The target was uS17, a bacterial protein of the small ribosomal subunit. Its binding site combined strands bearing hydrophobic and charged side chains with neighbouring, largely polar loops.

Target sequence: MTDRGIKKKLTGTVVSNRMDKTAVVMVERLTRHPLYGKYFRRHSRFFAHDPDNGCAIGDQVRIIESRPLSRLKRWRVLEIVKKAAQEVQ

Starting antibody Fv: VH: QVQLVQSGAEVKKPGASVKVSCKAFGYTFTDYAIHWVRQAPGQGLEWVGWIGPKKHTTRYAQKFQGRVTMTRDTSISTAYMELSRLRSDDTAVYYCARGISGVMLRVLAYWGQGTMVTVSS VL: DIQMTQSPSSVSASVGDRVTIACQASQSIDDFLNWYQQRPGKAPQLLIYKASNLHSGVPSRFSGSGSGTDFTLTINSLQPEDFATYYCQQTYEYPLTFGGGTKLEIK

A model of the two together, with the target as the first chain:
Amino acid sequence: MTDRGIKKKLTGTVVSNRMDKTAVVMVERLTRHPLYGKYFRRHSRFFAHDPDNGCAIGDQVRIIESRPLSRLKRWRVLEIVKKAAQEVQ
Amino acid sequence: QVQLVQSGAEVKKPGASVKVSCKAFGYTFTDYAIHWVRQAPGQGLEWVGWIGPKKHTTRYAQKFQGRVTMTRDTSISTAYMELSRLRSDDTAVYYCARGISGVMLRVLAYWGQGTMVTVSS
Amino acid sequence: DIQMTQSPSSVSASVGDRVTIACQASQSIDDFLNWYQQRPGKAPQLLIYKASNLHSGVPSRFSGSGSGTDFTLTINSLQPEDFATYYCQQTYEYPLTFGGGTKLEIK
Repeated sequence: MTDRGIKKKLTGTVVSNRMDKTAVVMVERLTRHPLYGKYFRRHSRFFAHDPDNGCAIGDQVRIIESRPLSRLKRWRVLEIVKKAAQEVQ
Repeated sequence: QVQLVQSGAEVKKPGASVKVSCKAFGYTFTDYAIHWVRQAPGQGLEWVGWIGPKKHTTRYAQKFQGRVTMTRDTSISTAYMELSRLRSDDTAVYYCARGISGVMLRVLAYWGQGTMVTVSS
Repeated sequence: DIQMTQSPSSVSASVGDRVTIACQASQSIDDFLNWYQQRPGKAPQLLIYKASNLHSGVPSRFSGSGSGTDFTLTINSLQPEDFATYYCQQTYEYPLTFGGGTKLEIK
């Protein structure tokens, strides 16, 4: 049986949460160069719907493909994997 | 000890509004979501909506959209659910519940004792 | 909306029995499933979150398993205090939805 309807999931770090119900997530990936065969790191920014408004800058999150919620928002925050360390005074 | 204490039972006529309170104890109120879940007599659980820990984020189940308002007063660690234009099928016990953690806001770890709302003519 | 279907709707069992309760989602919800226990006249209580994690203070005779669409709550060595109704709940997407419940009656 072929896979059908499985949405992509990515793990990344929240770099902005200034917009309401939106997290900007930086995803780093290792990509094999098609000509040289070596691996290199790619960084991409994804606009993810954060329906809980629970994301903070520095949080590690998992995002999943979603119906477009706006022109740029085609992902949503599925879960927070790790909260950013917070400085406690 | 985490504790959620709800306001007392209410009897209302159709068309009226009810505002149920949920006072929180034993934790930092602003770090956690408060959910509202209702249960009609002899029936199962129905999620009404929630108010998030940040930016006063709310989300309501579609059937309540336009009739329910969830608010909170962080100075007294109290959440509120107001339901308007009441009908007899709104008769239910209304629970507030807290999320298990600031990471898992949708996991309902702690529950209030429930508030019976009876709508009758 | 994600529909959650529980089966059976009720079950009778004896103290000491092993009981399983099923919950099926209308689409994949990964492991974003919780189980709640509600004793008569009481508020629900969290048993298991994220399919298989026992909440603090829950006896080890309770276990959860499954992912995707099919989930199971298992009670090993049923005790008299386990007489209750059990609900599954998905947290994969809004609106959050519950199964219809399974009433466990002690013979």

None of these antibodies was made or assayed, and all structures and binding effects were computed. Numbering is sequential along each chain; antibody residues are marked heavy or light, and unmarked residues belong to the target.

In the starting model, heavy W50, heavy L105, heavy R106 and light Y94 surrounded the loop residue D52. Light F32 and light Y92 covered L78, while light D30, light K50 and light E93 formed salt bridges with K9, E79 and R76, respectively.

## Design 1: light 32 and 92

Light F32V + light Y92W was predicted to weaken binding. Both original rings had rested on L78, with light F32 also against E79. Shrinking one and enlarging the other may have spoiled that fit, but the variant could not be placed reliably. The starting antibody remained the parent sequence.

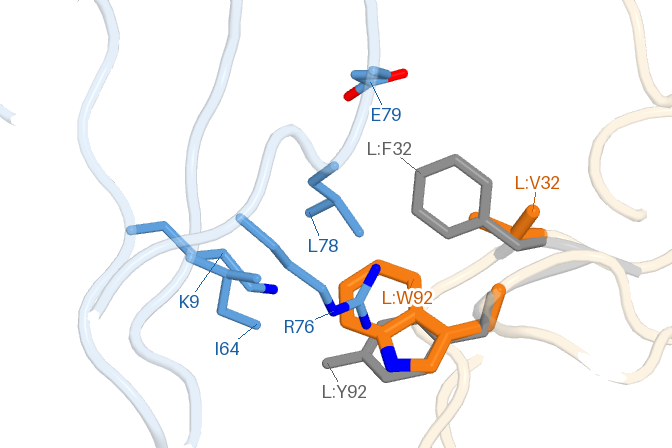
Light F32V + light Y92W overlaid on the parent pose near R76, L78 and E79, with old side chains gray, new ones orange and target residues blue. Here and below, any dashes link polar atoms that lie close in one sampled model; the text goes by what most predictions agree on, which may be fewer bonds.

## Design 2: heavy 58, 103 and 105

Heavy T58Y + heavy V103I + heavy L105K also weakened predicted binding and was dropped. Heavy T58 had grazed K21, heavy V103 had lain against I80 and K83, and heavy L105 against D52. The new pose was too uncertain to show whether the lysine reached that aspartate.

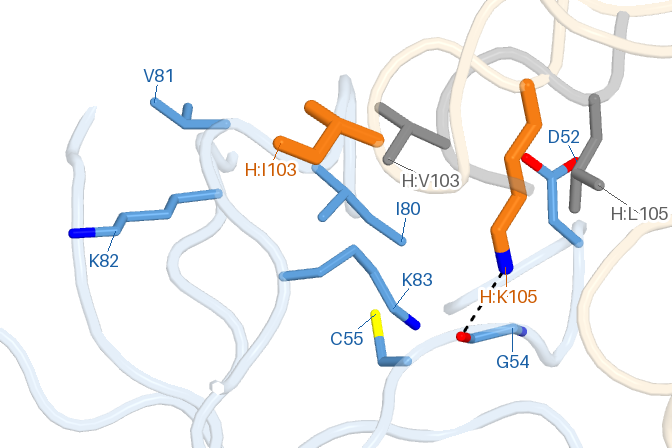
Heavy V103I + heavy L105K near D52, I80 and K83.

## Design 3: heavy 103, light 92

Heavy V103T + light Y92F was predicted to strengthen binding and became the parent sequence. Light F92 kept the L78 contact and the backbone hydrogen bond to R76, and added packing against I64. Heavy T103 met I80 and K83 as valine had. Losing the ring hydroxyl plausibly suited the hydrophobic patch, though either replacement could have contributed.

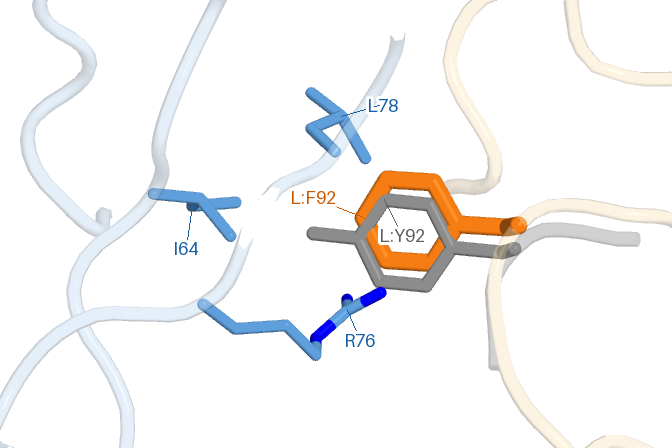
Light Y92F beside I64, R76 and L78.

## Design 4: heavy 102, light 32

With heavy G102S + light F32I, binding was predicted to weaken, so the parent sequence stood. The glycine had only brushed I80 and K83, whereas the phenylalanine had covered L78 and E79. No dependable pose emerged, but a second setback involving light 32 suggested that its flat ring mattered.

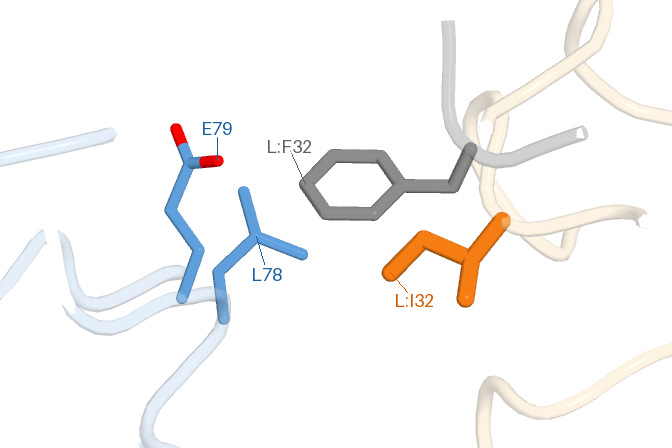
Light F32I beside L78 and E79.

## Design 5: heavy 53, 57 and 103

Heavy P53I + heavy T57S + heavy T103V left predicted binding about the same and was not retained. Heavy S57 lost threonine's packing against K21 and N53 but kept the hydrogen bond to N53, suggesting that the methyl group was dispensable. Heavy 53 stayed peripheral, and heavy V103 still met I80 and K83.

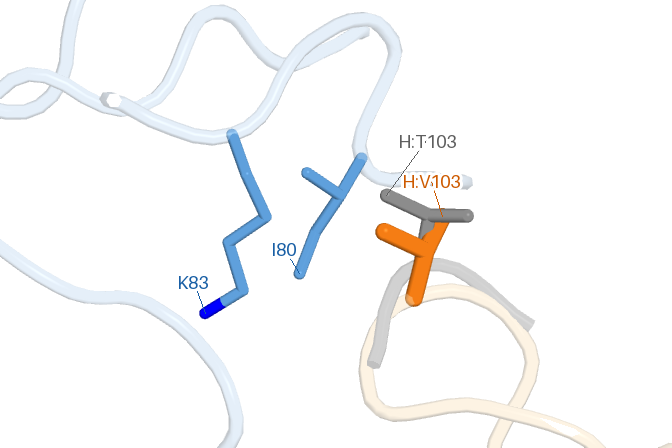
Heavy T103V beside I80 and K83.

## Design 6: heavy 57, light 30 and 94

Heavy T57N + light D30A + light Y94T was predicted to weaken binding greatly and was discarded. Alanine could not preserve the K9 salt bridge, and threonine probably lacked the reach of light Y94, which had packed on P51 and hydrogen-bonded to D52. Without a trustworthy pose, the fate of heavy 57's bond to N53 was unknown.

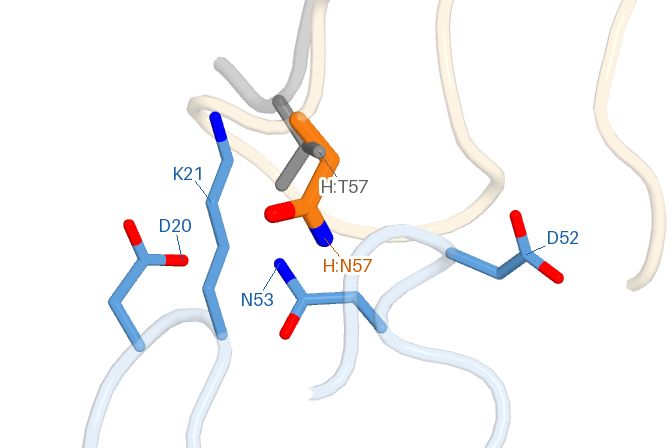
Heavy T57N overlaid on the parent pose near K21 and N53.

## Design 7: heavy 33 and 57

Heavy A33H + heavy T57S was predicted to strengthen binding greatly, giving a new parent sequence. Where alanine had made no lasting contact, heavy H33 packed against D52 and hydrogen-bonded to its backbone. Heavy S57 kept the bond to N53, and heavy R59 gained one to the P51 backbone. Since the serine had appeared in neutral design 5, histidine seemed the likelier cause, although it was not tried alone.

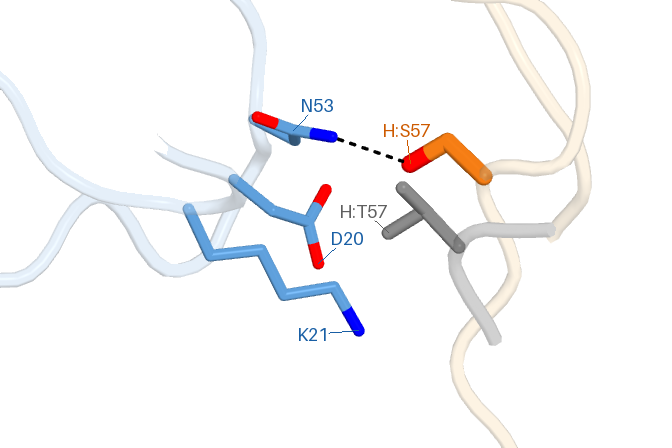
Heavy T57S near D20, K21 and N53.

## Design 8: heavy 106, light 32

Heavy R106K + light F32K weakened predicted binding and was set aside. Heavy K106 preserved the D52 salt bridge and avoided arginine's closeness to the like-charged R76. However, light K32 scarcely reached L78 and E79, and heavy H33 lost its packing on D52. These losses may have outweighed any electrostatic relief.

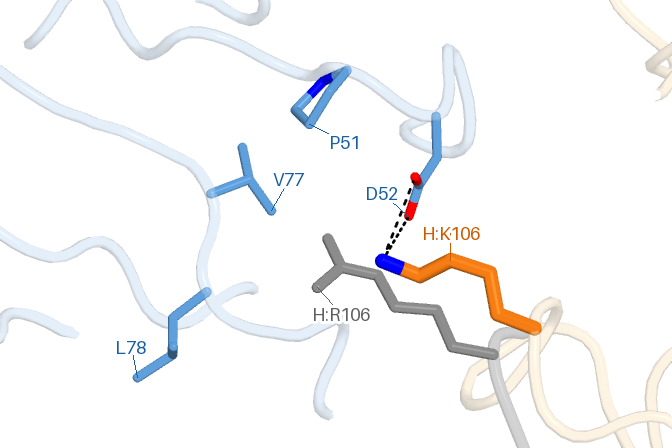
Heavy R106K near P51, D52 and L78.

## Design 9: heavy 100, light 30

After heavy I100L + light D30E, predicted binding was essentially unchanged, and the parent sequence stayed. Neither residue at heavy 100 engaged the target steadily. Light E30 maintained the K9 salt bridge, which apparently tolerated either acid.

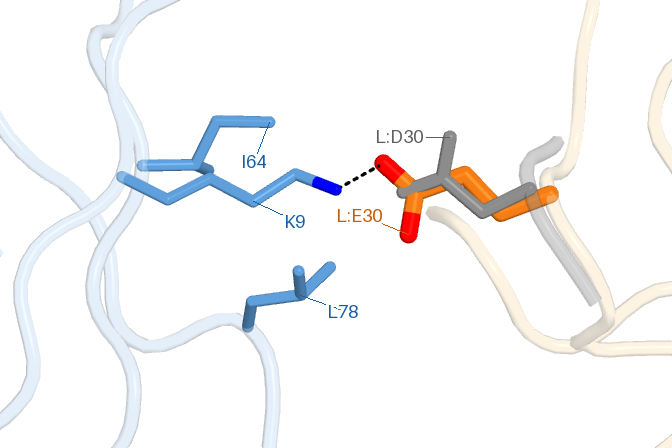
Light D30E near K9.

## Design 10: heavy 53 and 103

Heavy P53I + heavy T103V was predicted to weaken binding and was not kept. Heavy T103 had by now also reached K82, a contact valine lacked. Heavy I53 lost proline's glancing contacts, while heavy H33 and heavy K54 stopped packing on D52 and N53, respectively. Both replacements had been tolerated in design 5, so their cost perhaps depended on the arrangement around heavy H33.

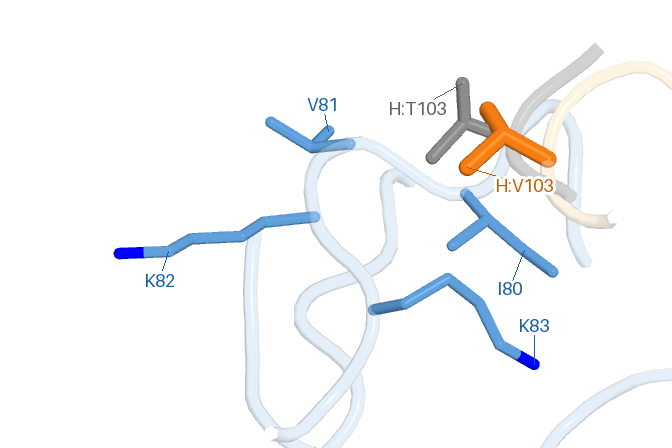
Heavy T103V near I80, K82 and K83.

## Design 11: heavy 58 and 102

For heavy T58S + heavy G102Y, the prediction was weaker binding, and neither was carried forward. Heavy 58 kept its backbone hydrogen bond to K21, and the tyrosine packed against K83, which glycine had only skimmed. These contacts did not explain the decline.

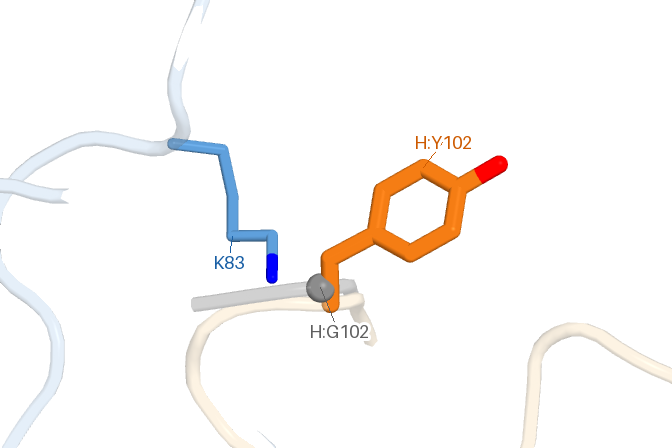
Heavy G102Y beside K83.

## Design 12: heavy 59 and 106

Heavy R59V + heavy R106K was predicted to weaken binding sharply and was rejected. Valine removed a positive charge near K21 but forfeited the hydrogen bond to the P51 backbone. As in design 8, heavy K106 kept the salt bridge while heavy H33 lost its D52 packing. The hold on this loop seemed to matter more than relieving repulsion.

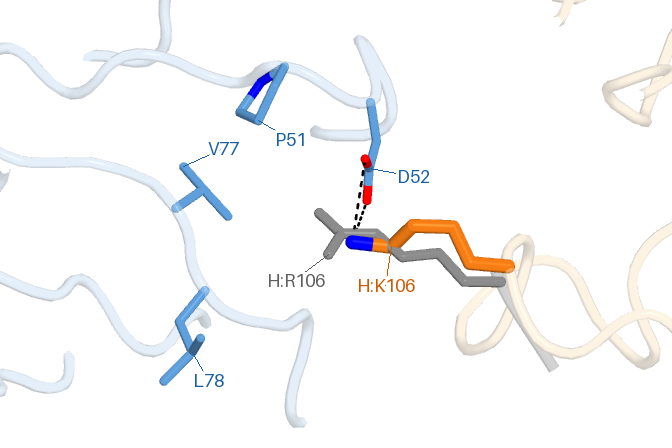
Heavy R106K beside P51 and D52.

## Design 13: heavy 107, light 92

Heavy V107T + light F92Y made little difference to predicted binding, leaving the parent sequence in place. Heavy 107 had no stable contact in either form. Light Y92 gave up I64 but retained R76 and L78, suggesting that the extra packing seen in design 3 was not essential.

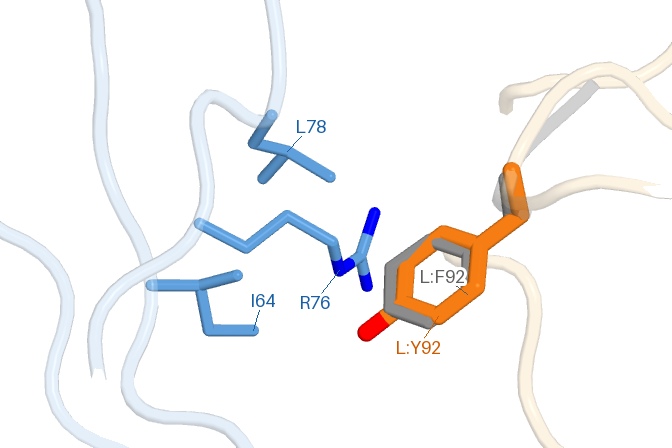
Light F92Y beside I64, R76 and L78.

## Design 14: heavy 52, 104 and 108

Heavy G52L + heavy M104R + heavy L108F was predicted to strengthen binding, and all three entered the parent sequence. Heavy L52 grazed N53 as well as D52, while the other two positions still lacked steady contacts. Heavy K55 gained a hydrogen bond to the N53 backbone, and heavy R59 no longer lay close to K21's charge. Against this, heavy K54 lost its packing on N53, and heavy T103 on K83. The benefit may have come indirectly, through loop shape.

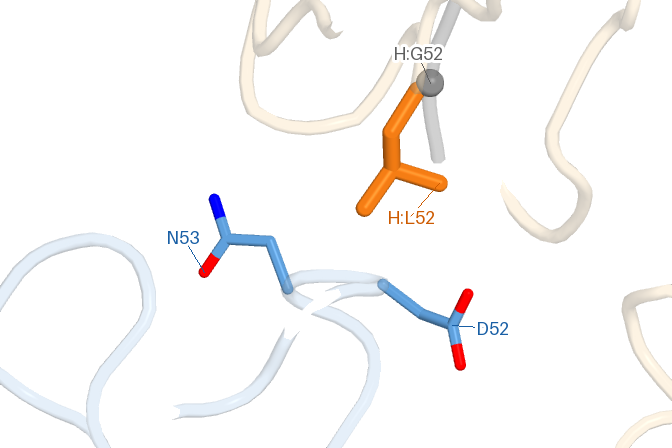
Heavy G52L beside D52 and N53.

## Design 15: heavy 33, light 94

Heavy H33N + light Y94K greatly weakened predicted binding and was dropped. Both original rings had packed against D52 and hydrogen-bonded to it. The variant had no reliable pose, but a smaller amide and a flexible cation apparently could not replace the pair.

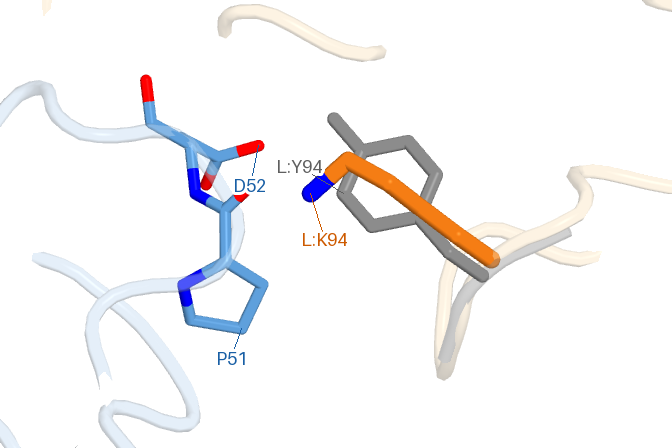
Light Y94K overlaid on the parent pose near P51 and D52.

## Design 16: heavy 58 and 106

With heavy T58R + heavy R106H, binding was predicted to weaken severely, and the parent sequence stood. Histidine, usually uncharged, reduced the D52 salt bridge to a hydrogen bond. Heavy R58 kept the backbone bond to K21, but heavy R59 again approached that lysine. Lost attraction and renewed repulsion may both have contributed.

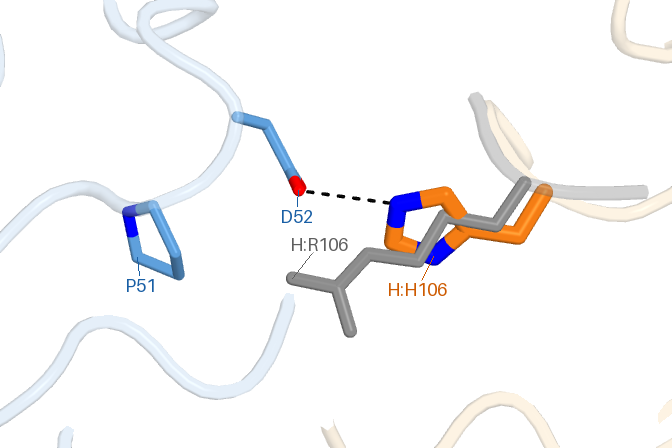
Heavy R106H beside P51 and D52.

## What the predictions favored

Design 14 was the best overall, with far stronger predicted binding than the start and an interface modelled with moderate confidence. It carried heavy A33H + heavy G52L + heavy T57S + heavy V103T + heavy M104R + heavy L108F + light Y92F.

Final sequence: VH: QVQLVQSGAEVKKPGASVKVSCKAFGYTFTDYHIHWVRQAPGQGLEWVGWILPKKHSTRYAQKFQGRVTMTRDTSISTAYMELSRLRSDDTAVYYCARGISGTRLRVFAYWGQGTMVTVSS VL: DIQMTQSPSSVSASVGDRVTIACQASQSIDDFLNWYQQRPGKAPQLLIYKASNLHSGVPSRFSGSGSGTDFTLTINSLQPEDFATYYCQQTFEYPLTFGGGTKLEIK

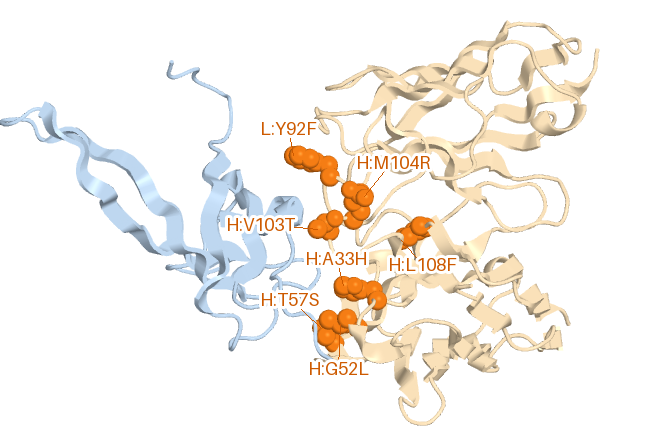
The final complex, with the target pale blue, the antibody pale orange and side chains that differ from the start as orange spheres.

The predictions favored enclosing the loop from P51 to N53: rings at heavy H33, heavy W50 and light Y94, arginine at heavy 106 for the D52 charge, and long donors at heavy R59 and heavy K55 for the backbone. A small hydroxyl side chain at heavy 57 sufficed for N53. On the strands, they favored phenylalanine at light 32 and phenylalanine or tyrosine at light 92 over L78, threonine at heavy 103 against I80, and either acid at light 30 opposite K9. The salt bridges from light K50 and light E93 persisted but were never varied.

Because replacements always came in groups, these preferences remained inferences. The changes to avoid appeared to be removing the rings around D52 or L78, giving up the K9 charge pair, and exchanging heavy R59 or heavy R106, even where doing so relieved a nearby like charge.